Mutational analysis of a minibinder against an Alteromonas DUF2059 protein

The starting design was a 72-residue, four-helix minibinder modelled against a DUF2059 domain-containing protein from Alteromonas, or possibly one domain of it. All structures and binding outcomes were computed, not measured.

Target sequence: MKFISFLSLFLWTSLSVASPELDEAKALLDTMNAKEQYKVVAIQAKEQLDLNSEQMLQFSGKIYEEMARIYSEVYTQEELEAIRQFYESSAGQAFLNKKPLLTEKYMSVINQLASDFVD

Starting binder sequence: SESLLSKFFSRYREIMENGNPEAKEIASLTESVLGDYLQSPEFLENPDSPESERILRRMVKVLEKILKKIKQ

Modelled complex:
């Protein structure tokens, strides 16, 4: 299944090499509230993988560590710092805080598409 | 007993397995909007709020409407 395939990429590495890039990647993910987001992903995985609560916490921690490692491999330290500074800025905070308003507007369009599909 | 997120992904899975391309596209757009919404501090700080429930239920209802059409 598509969203299980996305999650399966996180199962293959358990150890990270400490580095300034990894530290900055974790700082960025923390600024984005990534651990809270990955708890939602863990709920999704629980429904598909029949996980208990302890396994869910271990799974979400694995996702966080793998995403931090991937970010540290893809981006330079300077890029990670700049992205984190954006999310910490007033514009970055407005971007995050306005997602519910944006969602309402997107859902109006999607509701119309669904209605046209049914008719 | 079943959470709105669980309902969403259950309906999403059924559409992606059984739907035509247009049904799958609408479901995928709805999932993308869900992903954006789950990043918001409003949701993360109070996921069980009436506002979060209303928005999530709206998304589930879109998928249920599509599923009704597919089953005709």
């Amino acid at each position: 299944m598509k969203f299980i395939s996305f999650l399966s990429l996180f199962l293959w590495t358990s150890l990270s090499v400490a580095s300034p890039e990894l530290d900055e990647a974790k700082a960025l993910l923390d600024t984005m509230n990534a651990k809270e987001q990955y708890k939602v992903v863990a709920i999704q995985a629980k429904e598909q993988l029949d996980l208990n609560s302890e396994q869910m916490l271990q799974f979400s921690g694995k996702i966080y560590e793998e995403m931090a490692r991937i970010y540290s491999e893809v981006y330079t330290q300077e890029e990670l710092e700049a992205i984190r500074q954006f999310y910490e800025s007033s514009a970055g905070q407005a971007f995050l805080n306005k997602k519910p308003l944006l969602t309402e507007k997107y859902m109006s369009v999607i509701n119309q598409l669904a209605s046209d599909f049914v008719d | 007993s079943e959470s709105l997120l669980s309902k969403f992904f259950s309906r999403y899975r059924e559409i992606m397995e059984n739907g035509n391309p247009e049904a799958k596209e609408i479901a995928s757009l709805t999932e993308s909007v869900l992903g954006d919404y789950l990043q918001s501090p409003e949701f993360l700080e109070n996921p069980d709020s009436p506002e979060s429930e209303r928005i999530l239920r709206r998304m589930v209802k879109v998928l249920e409407k599509i599923l009704k059409k597919i089953k005709q």

The binder's second and fourth helices lay along the target's helical surface from Thr103 to Val118, with binder Ile26, Leu29, Val33, Val62 and Ile66 supplying hydrophobic contacts and binder Arg54 and Arg58 pairing with target Glu104. Binder residues 37 to 44 sat between the target's Asn33–Val40 and Leu96–Pro100 segments, and the first helix touched target Gln44 and Glu47. Each round mutated the best design so far and was compared with it.

Round 1. Variant Gln39Gly/Ser40Asp, assessed against the target, showed a large predicted loss in affinity. Binder Gln39 had touched target Gln37 and hydrogen-bonded to target Lys99, while the loop residue Ser40 rested on target Pro100. The variant had no reliable placement, so its contacts could not be examined, and it was dropped.

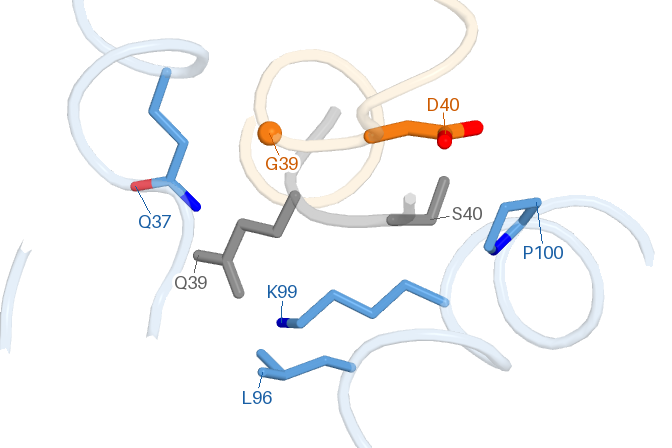
Gln39Gly and Ser40Asp near target Gln37, Leu96, Lys99 and Pro100, with old side chains gray, new ones orange and target residues blue. Dashes in these pictures mark polar contacts in a single prediction; the text follows the consensus of the predictions, so the two can differ.

Round 2. The Glu17Arg/Gln39Gly variant was expected to bind far more weakly than the starting design. Binder position 17, in the first helix, made no lasting contact with either side chain. Gly39 lost the hydrogen bond and only grazed target Gln37 and Lys99, making it the likelier cause, although it was never tested alone.

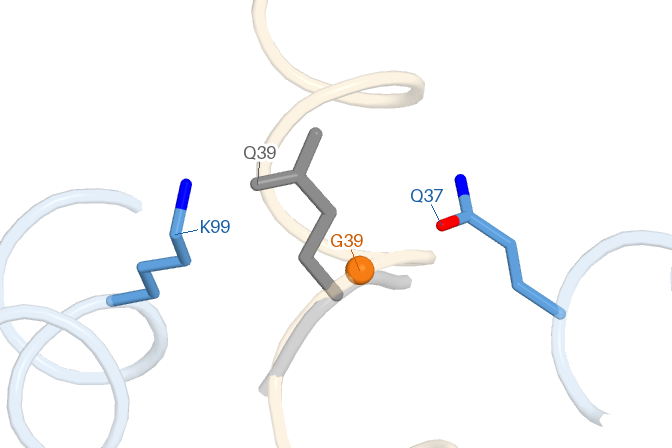
Gln39Gly beside target Gln37 and Lys99.

Round 3. The binder bearing Arg54Lys was predicted to stick about as well as the starting design. The shorter lysine gave up the salt bridge to target Glu104, while binder Asp36 and Ser40 gained contact with target Lys99. That bridge appeared dispensable, perhaps because binder Arg58 also paired with Glu104. Arg54 was retained.

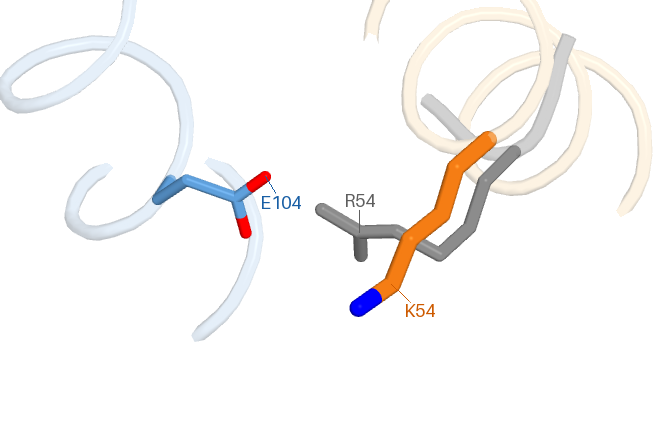
Arg54Lys beside target Glu104.

Round 4. Variant Glu42Gln showed a computed gain in affinity and became the best design so far. In the binder's third helix, glutamate had only packed against target Pro100. Glutamine kept that contact and hydrogen-bonded to the backbone of target Asn97. A neutral amide can donate a hydrogen bond where a carboxylate cannot, and shedding the charge may itself have helped.

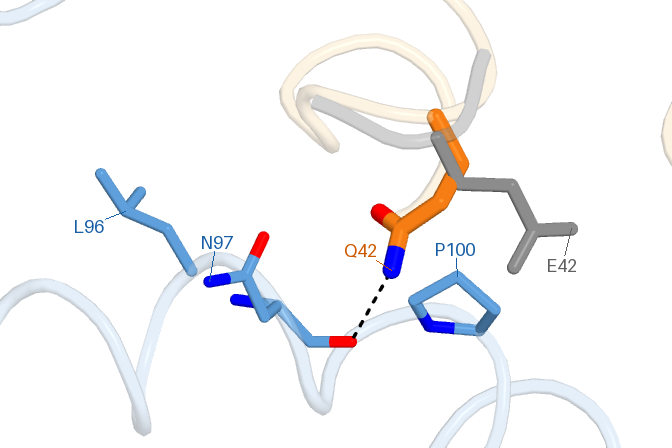
Glu42Gln near target Leu96, Asn97 and Pro100.

Round 5. The Arg58Tyr variant was expected to bind more weakly than the best design so far and was discarded. Tyrosine still packed on target Met107 and reached target Asn111, but lost arginine's salt bridge to target Glu104 and hydrogen bond to target Ser108. A new bond to the Met107 backbone apparently did not make up for the positive charge beside an acidic residue.

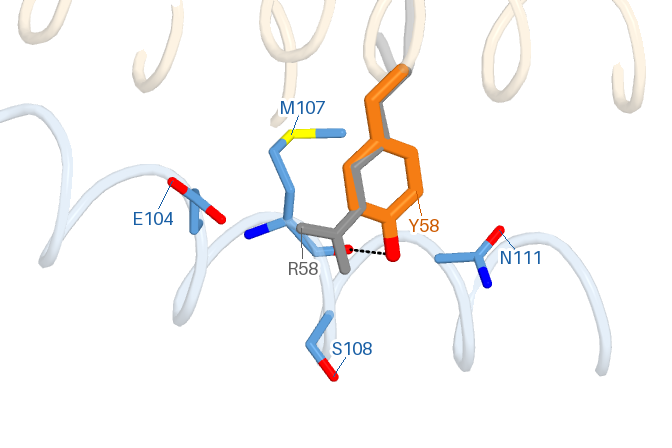
Arg58Tyr among target Glu104, Met107, Ser108 and Asn111.

Round 6. The binder bearing Ser40Gly and Ile70Arg was predicted to stick far worse and could not be positioned with confidence. Binder Ser40 had lain against target Lys99 and Pro100, and binder Ile70 had brushed target Phe117. Either a more flexible loop or a charge near the aromatic ring could have been responsible.

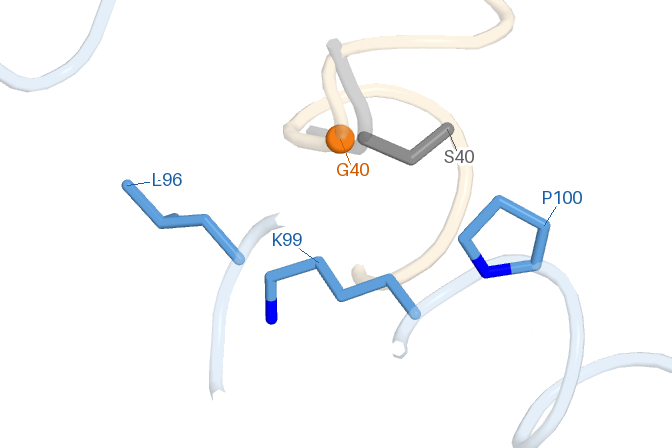
Ser40Gly near target Leu96, Lys99 and Pro100.

Round 7. Variant Glu22Lys/Gln42Tyr showed a large modelled loss in affinity. Binder Lys22 leaned on target Phe117 as glutamate had. Tyr42 lost the bond to target Asn97 and scarcely reached target Pro100, and binder Pro41 also left Asn97. The ring may have been too bulky there, though the charge reversal at 22 could have contributed.

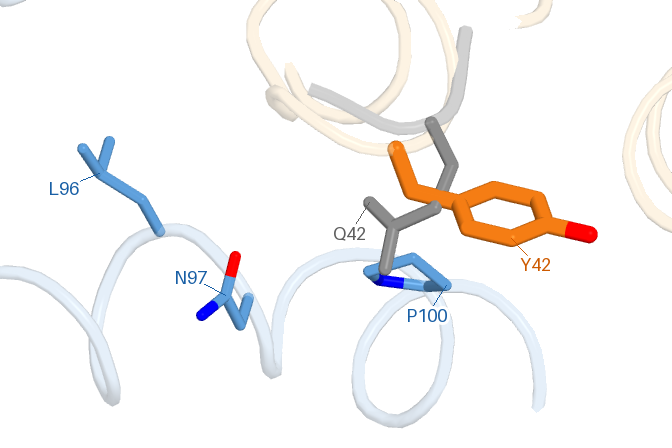
Gln42Tyr near target Leu96, Asn97 and Pro100.

Round 8. The Leu44Ala/Lys65Arg/Ile70Val variant was expected to bind more strongly and became the best design so far. Binder Ala44 stayed on target Asn33 and Glu36 but left Gln37. Arg65 kept the hydrogen bond to target Ser115 while losing the packing on Ala114 and Val118, and Val70 settled against target Phe117. Binder Leu5 and Phe9 also reached target Val40. No single mutation could be credited.

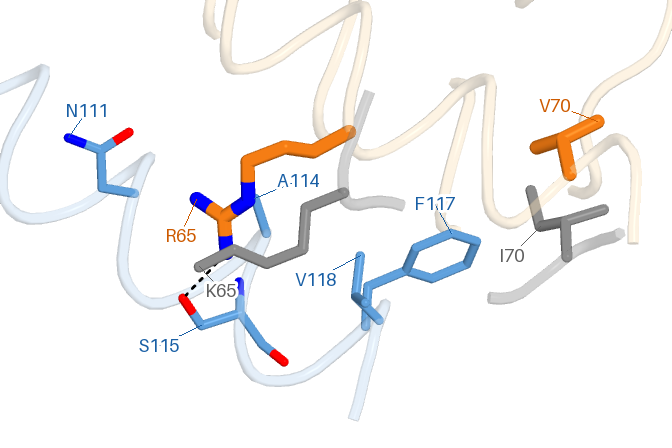
Lys65Arg and Ile70Val near target Asn111, Ala114, Ser115, Phe117 and Val118.

Round 9. The binder bearing Ala23Ile and Lys69Val was predicted to stick far worse. Binder Ile23 still met target Phe117, but Val69 reached only target Val118, where lysine's long aliphatic stem had covered both. Binder Asn20 also left Phe117, and Arg65 lost its hydrogen bond. Branched side chains may have disturbed the fit around the ring.

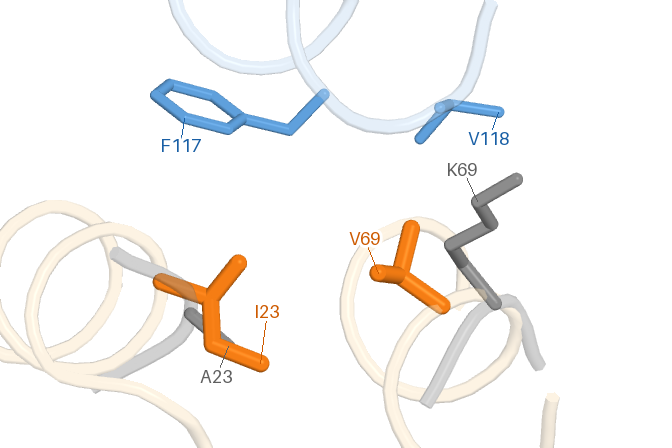
Lys69Val and Ala23Ile beside target Phe117 and Val118.

Round 10. Variant Glu22Met/Gln42Met showed essentially no change in predicted affinity and was not adopted. Binder Met22 maintained contact with target Phe117, and Met42 lay on target Pro100 without bonding to Asn97. Unless the two mutations offset each other, a flexible, uncharged side chain at 42 mattered more than the hydrogen bond.

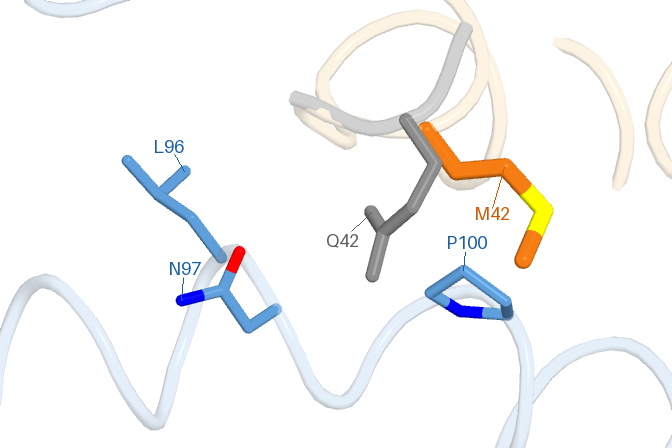
Gln42Met near target Leu96, Asn97 and Pro100.

Round 11. The Arg65Ala/Ile66Phe variant was expected to bind far more weakly. Binder Ala65 could not bond to target Ser115, and Phe66 kept target Ala114 but lost Phe117. Binder Asn20 and Ala23 also came off Phe117, suggesting that the larger residue at 66 had disrupted the surrounding pocket, although its effect was not isolated.

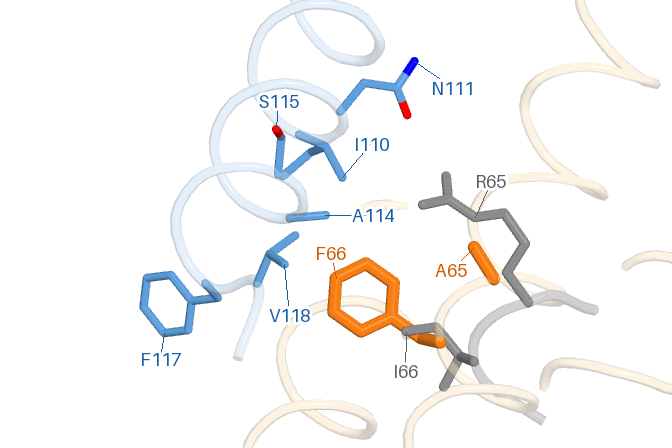
Ile66Phe and Arg65Ala near target Ile110, Ala114, Ser115 and Phe117.

Round 12. The binder bearing Glu2Thr, Leu29Phe and Ile66Thr was predicted to stick far worse, and no dependable complex was obtained. Binder Glu2 had touched target Ile43, Leu29 had met target Ile110, and Ile66 had covered target Ala114 and Phe117. Crowding at 29 or added polarity at 66 was a plausible but unconfirmed cause.

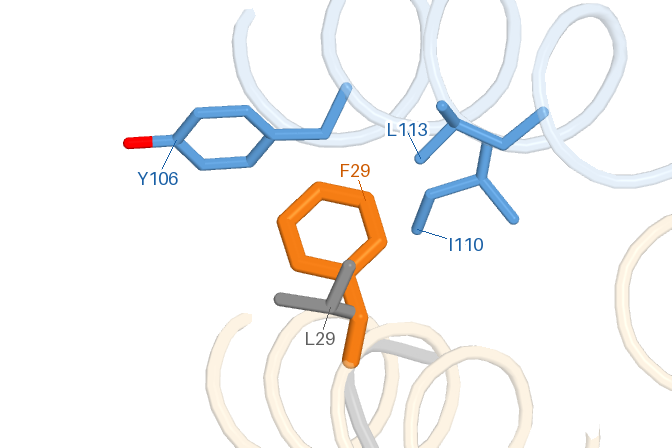
Leu29Phe, laid onto the earlier design's pose, near target Tyr106, Ile110 and Leu113.

Round 13. Variant Phe9Arg/Glu22Leu/Ala23Glu showed a large computed loss in affinity, with its placement also uncertain. Binder Phe9 had packed on target Val40 and Gln44, while Glu22 and Ala23 flanked target Phe117. Charges at 9 and 23 would presumably be costly to bury against these largely nonpolar surfaces.

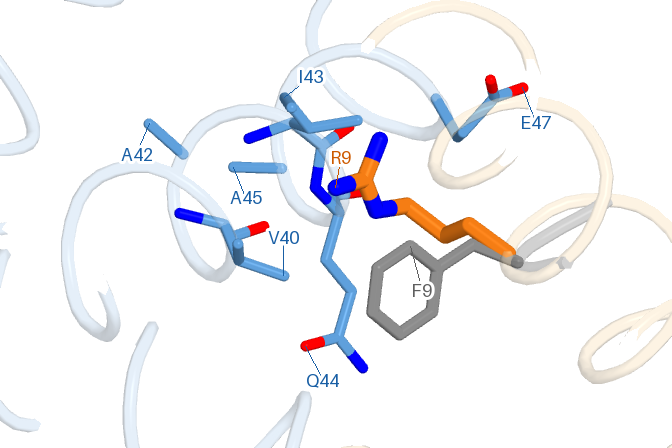
Phe9Arg, laid onto the earlier design's pose, near target Val40, Ile43, Gln44 and Glu47.

Round 14. The Ala44Gly/Glu51Leu variant was expected to bind on par with the best design so far and was not kept. Binder Gly44 made only slight contact with target Asn33 and Glu36. Leu51 removed a like-charge pairing with target Glu104 and rested on target Pro100. The changes may have cancelled, or neither mattered much.

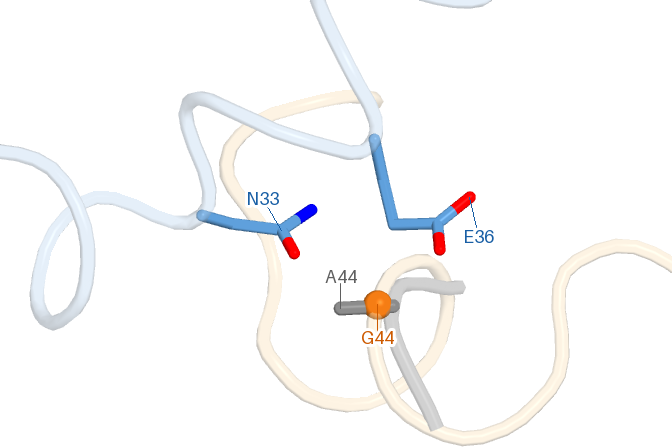
Ala44Gly beside target Asn33 and Glu36.

Round 15. The binder bearing Glu31Tyr and Leu38Val was predicted to stick better and became the best design so far. In the second helix, Glu31 had made no stable contact, whereas Tyr31 packed on and hydrogen-bonded to target Gln44. Binder Val38 preserved leucine's contacts with target Gln37 and Val40. The tyrosine offered the more evident explanation but was not tested separately.

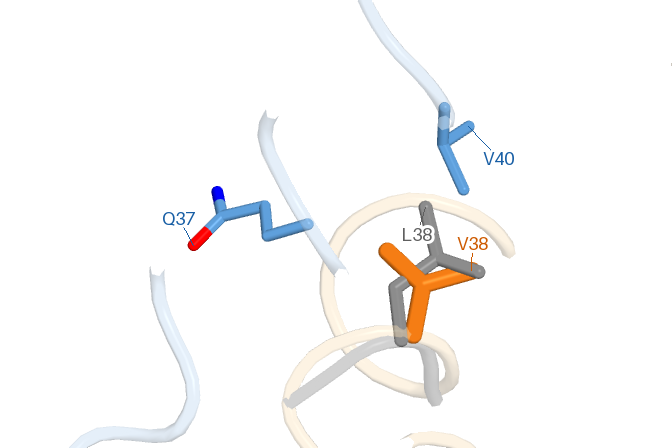
Leu38Val beside target Gln37 and Val40.

Round 16. Variant Ile26Thr/Val38Ser showed a large predicted loss in affinity. Binder Thr26 left target Leu113 and Phe117 for Ala114, and Ser38 kept target Gln37 but lost Val40. Both mutations put smaller, polar side chains against hydrophobic residues, which probably weakened packing at both sites.

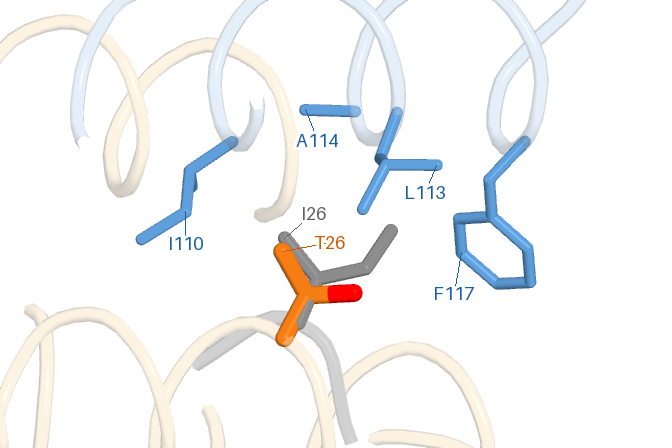
Ile26Thr near target Ile110, Leu113, Ala114 and Phe117.

Round 17. The Gly35Met/Phe43Tyr variant was expected to bind more strongly and became the best design so far. Binder Gly35 had made no persistent contact. Met35 packed on target Gln37 and Val40, and its backbone hydrogen-bonded to Gln37. Tyr43 kept target Glu36 but left Val40, and binder Ser6 and Gln39 gained bonds to target Glu47 and the Met32 backbone, respectively. Methionine may have filled a gap, though the mutations were only assessed together.

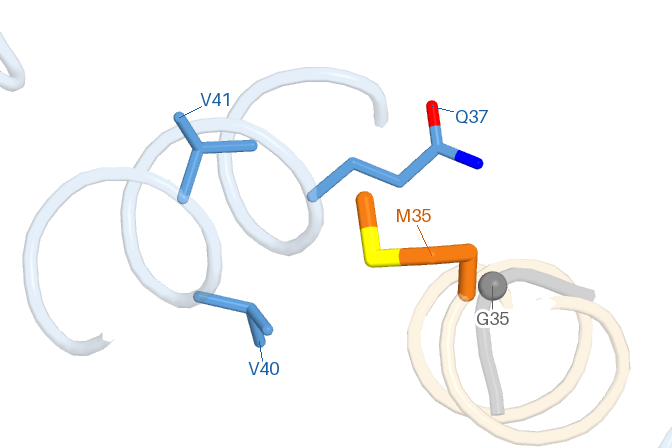
Gly35Met near target Gln37, Val40 and Val41.

Round 18. The binder bearing Glu22Ala, Pro41Asp and Ile55Arg was predicted to stick worse and was set aside. Binder Asp41 traded proline's packing on target Leu96 and Asn97 for hydrogen bonds to target Asn33 and the Leu96 backbone. Arg55, replacing a marginal contact, formed a salt bridge with target Glu104. However, Ala22 hardly reached target Phe117, and binder Ala23 and Ile26 left it. The lost packing apparently outweighed the polar gains.

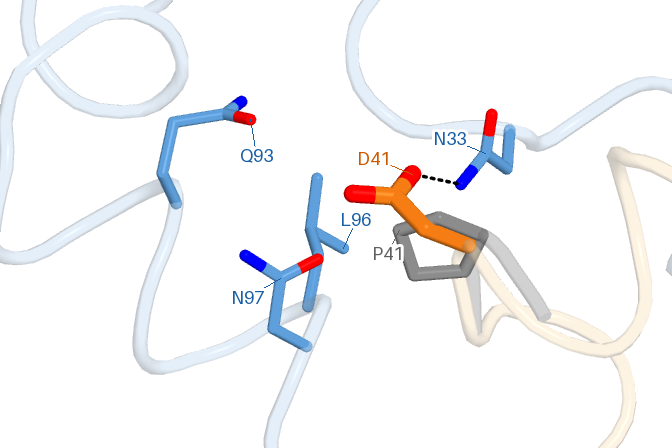
Pro41Asp near target Asn33, Gln93, Leu96 and Asn97.

Round 19. Variant Ile26Gln showed a large modelled loss in affinity, and the binder shifted on the target. Isoleucine had packed on target Leu113 and Phe117, whereas glutamine only skimmed target Asn111. Binder Glu22 and Ala23 lost Phe117, and Leu29 lost target Ile110. This single mutation supported the inference from round 16 that position 26 was a hydrophobic anchor.

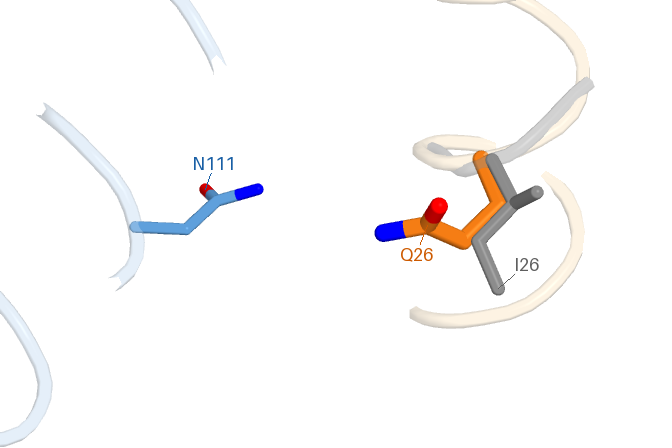
Ile26Gln near target Asn111, with the old binder laid onto the new pose.

The best design overall came from round 17 and carried Glu31Tyr, Gly35Met, Leu38Val, Glu42Gln, Phe43Tyr, Leu44Ala, Lys65Arg and Ile70Val. Its interface was modelled with confidence, and it was predicted to bind far better than the starting design.

Final binder sequence: SESLLSKFFSRYREIMENGNPEAKEIASLTYSVLMDYVQSPQYAENPDSPESERILRRMVKVLERILKKVKQ

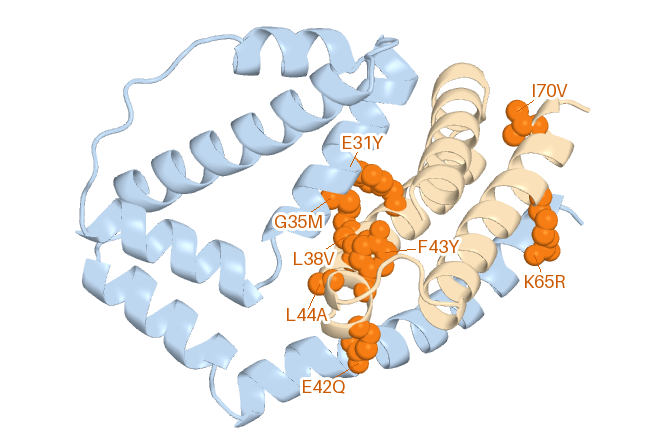
The whole final complex, with the target pale blue, the binder pale orange and side chains that differ from the start shown as orange spheres.

The predictions favored close nonpolar packing on target Ile110, Leu113 and Phe117. Binder Ile26 was the clearest requirement, with support from Leu29, Ile66, a small residue at 23 and the long Lys69 inferred from combined mutations. Around target Gln37, Val40 and Gln44, the preferred designs carried Phe9, Tyr31, Met35 and a hydrophobic residue at 38. Near target Asn97 to Pro100, they retained Gln39 and Ser40 and had a flexible, neutral side chain at 42. Target Glu104 was better matched by arginine than tyrosine at binder position 58, while positions 44, 51 and 54 appeared more tolerant. The predictions argued against polar or charged residues at the hydrophobic anchors, glycine at 39 or 40, aromatic rings at 29, 42 or 66, and new polar contacts made at the expense of packing on target Phe117, although most of these changes were tested only in combination.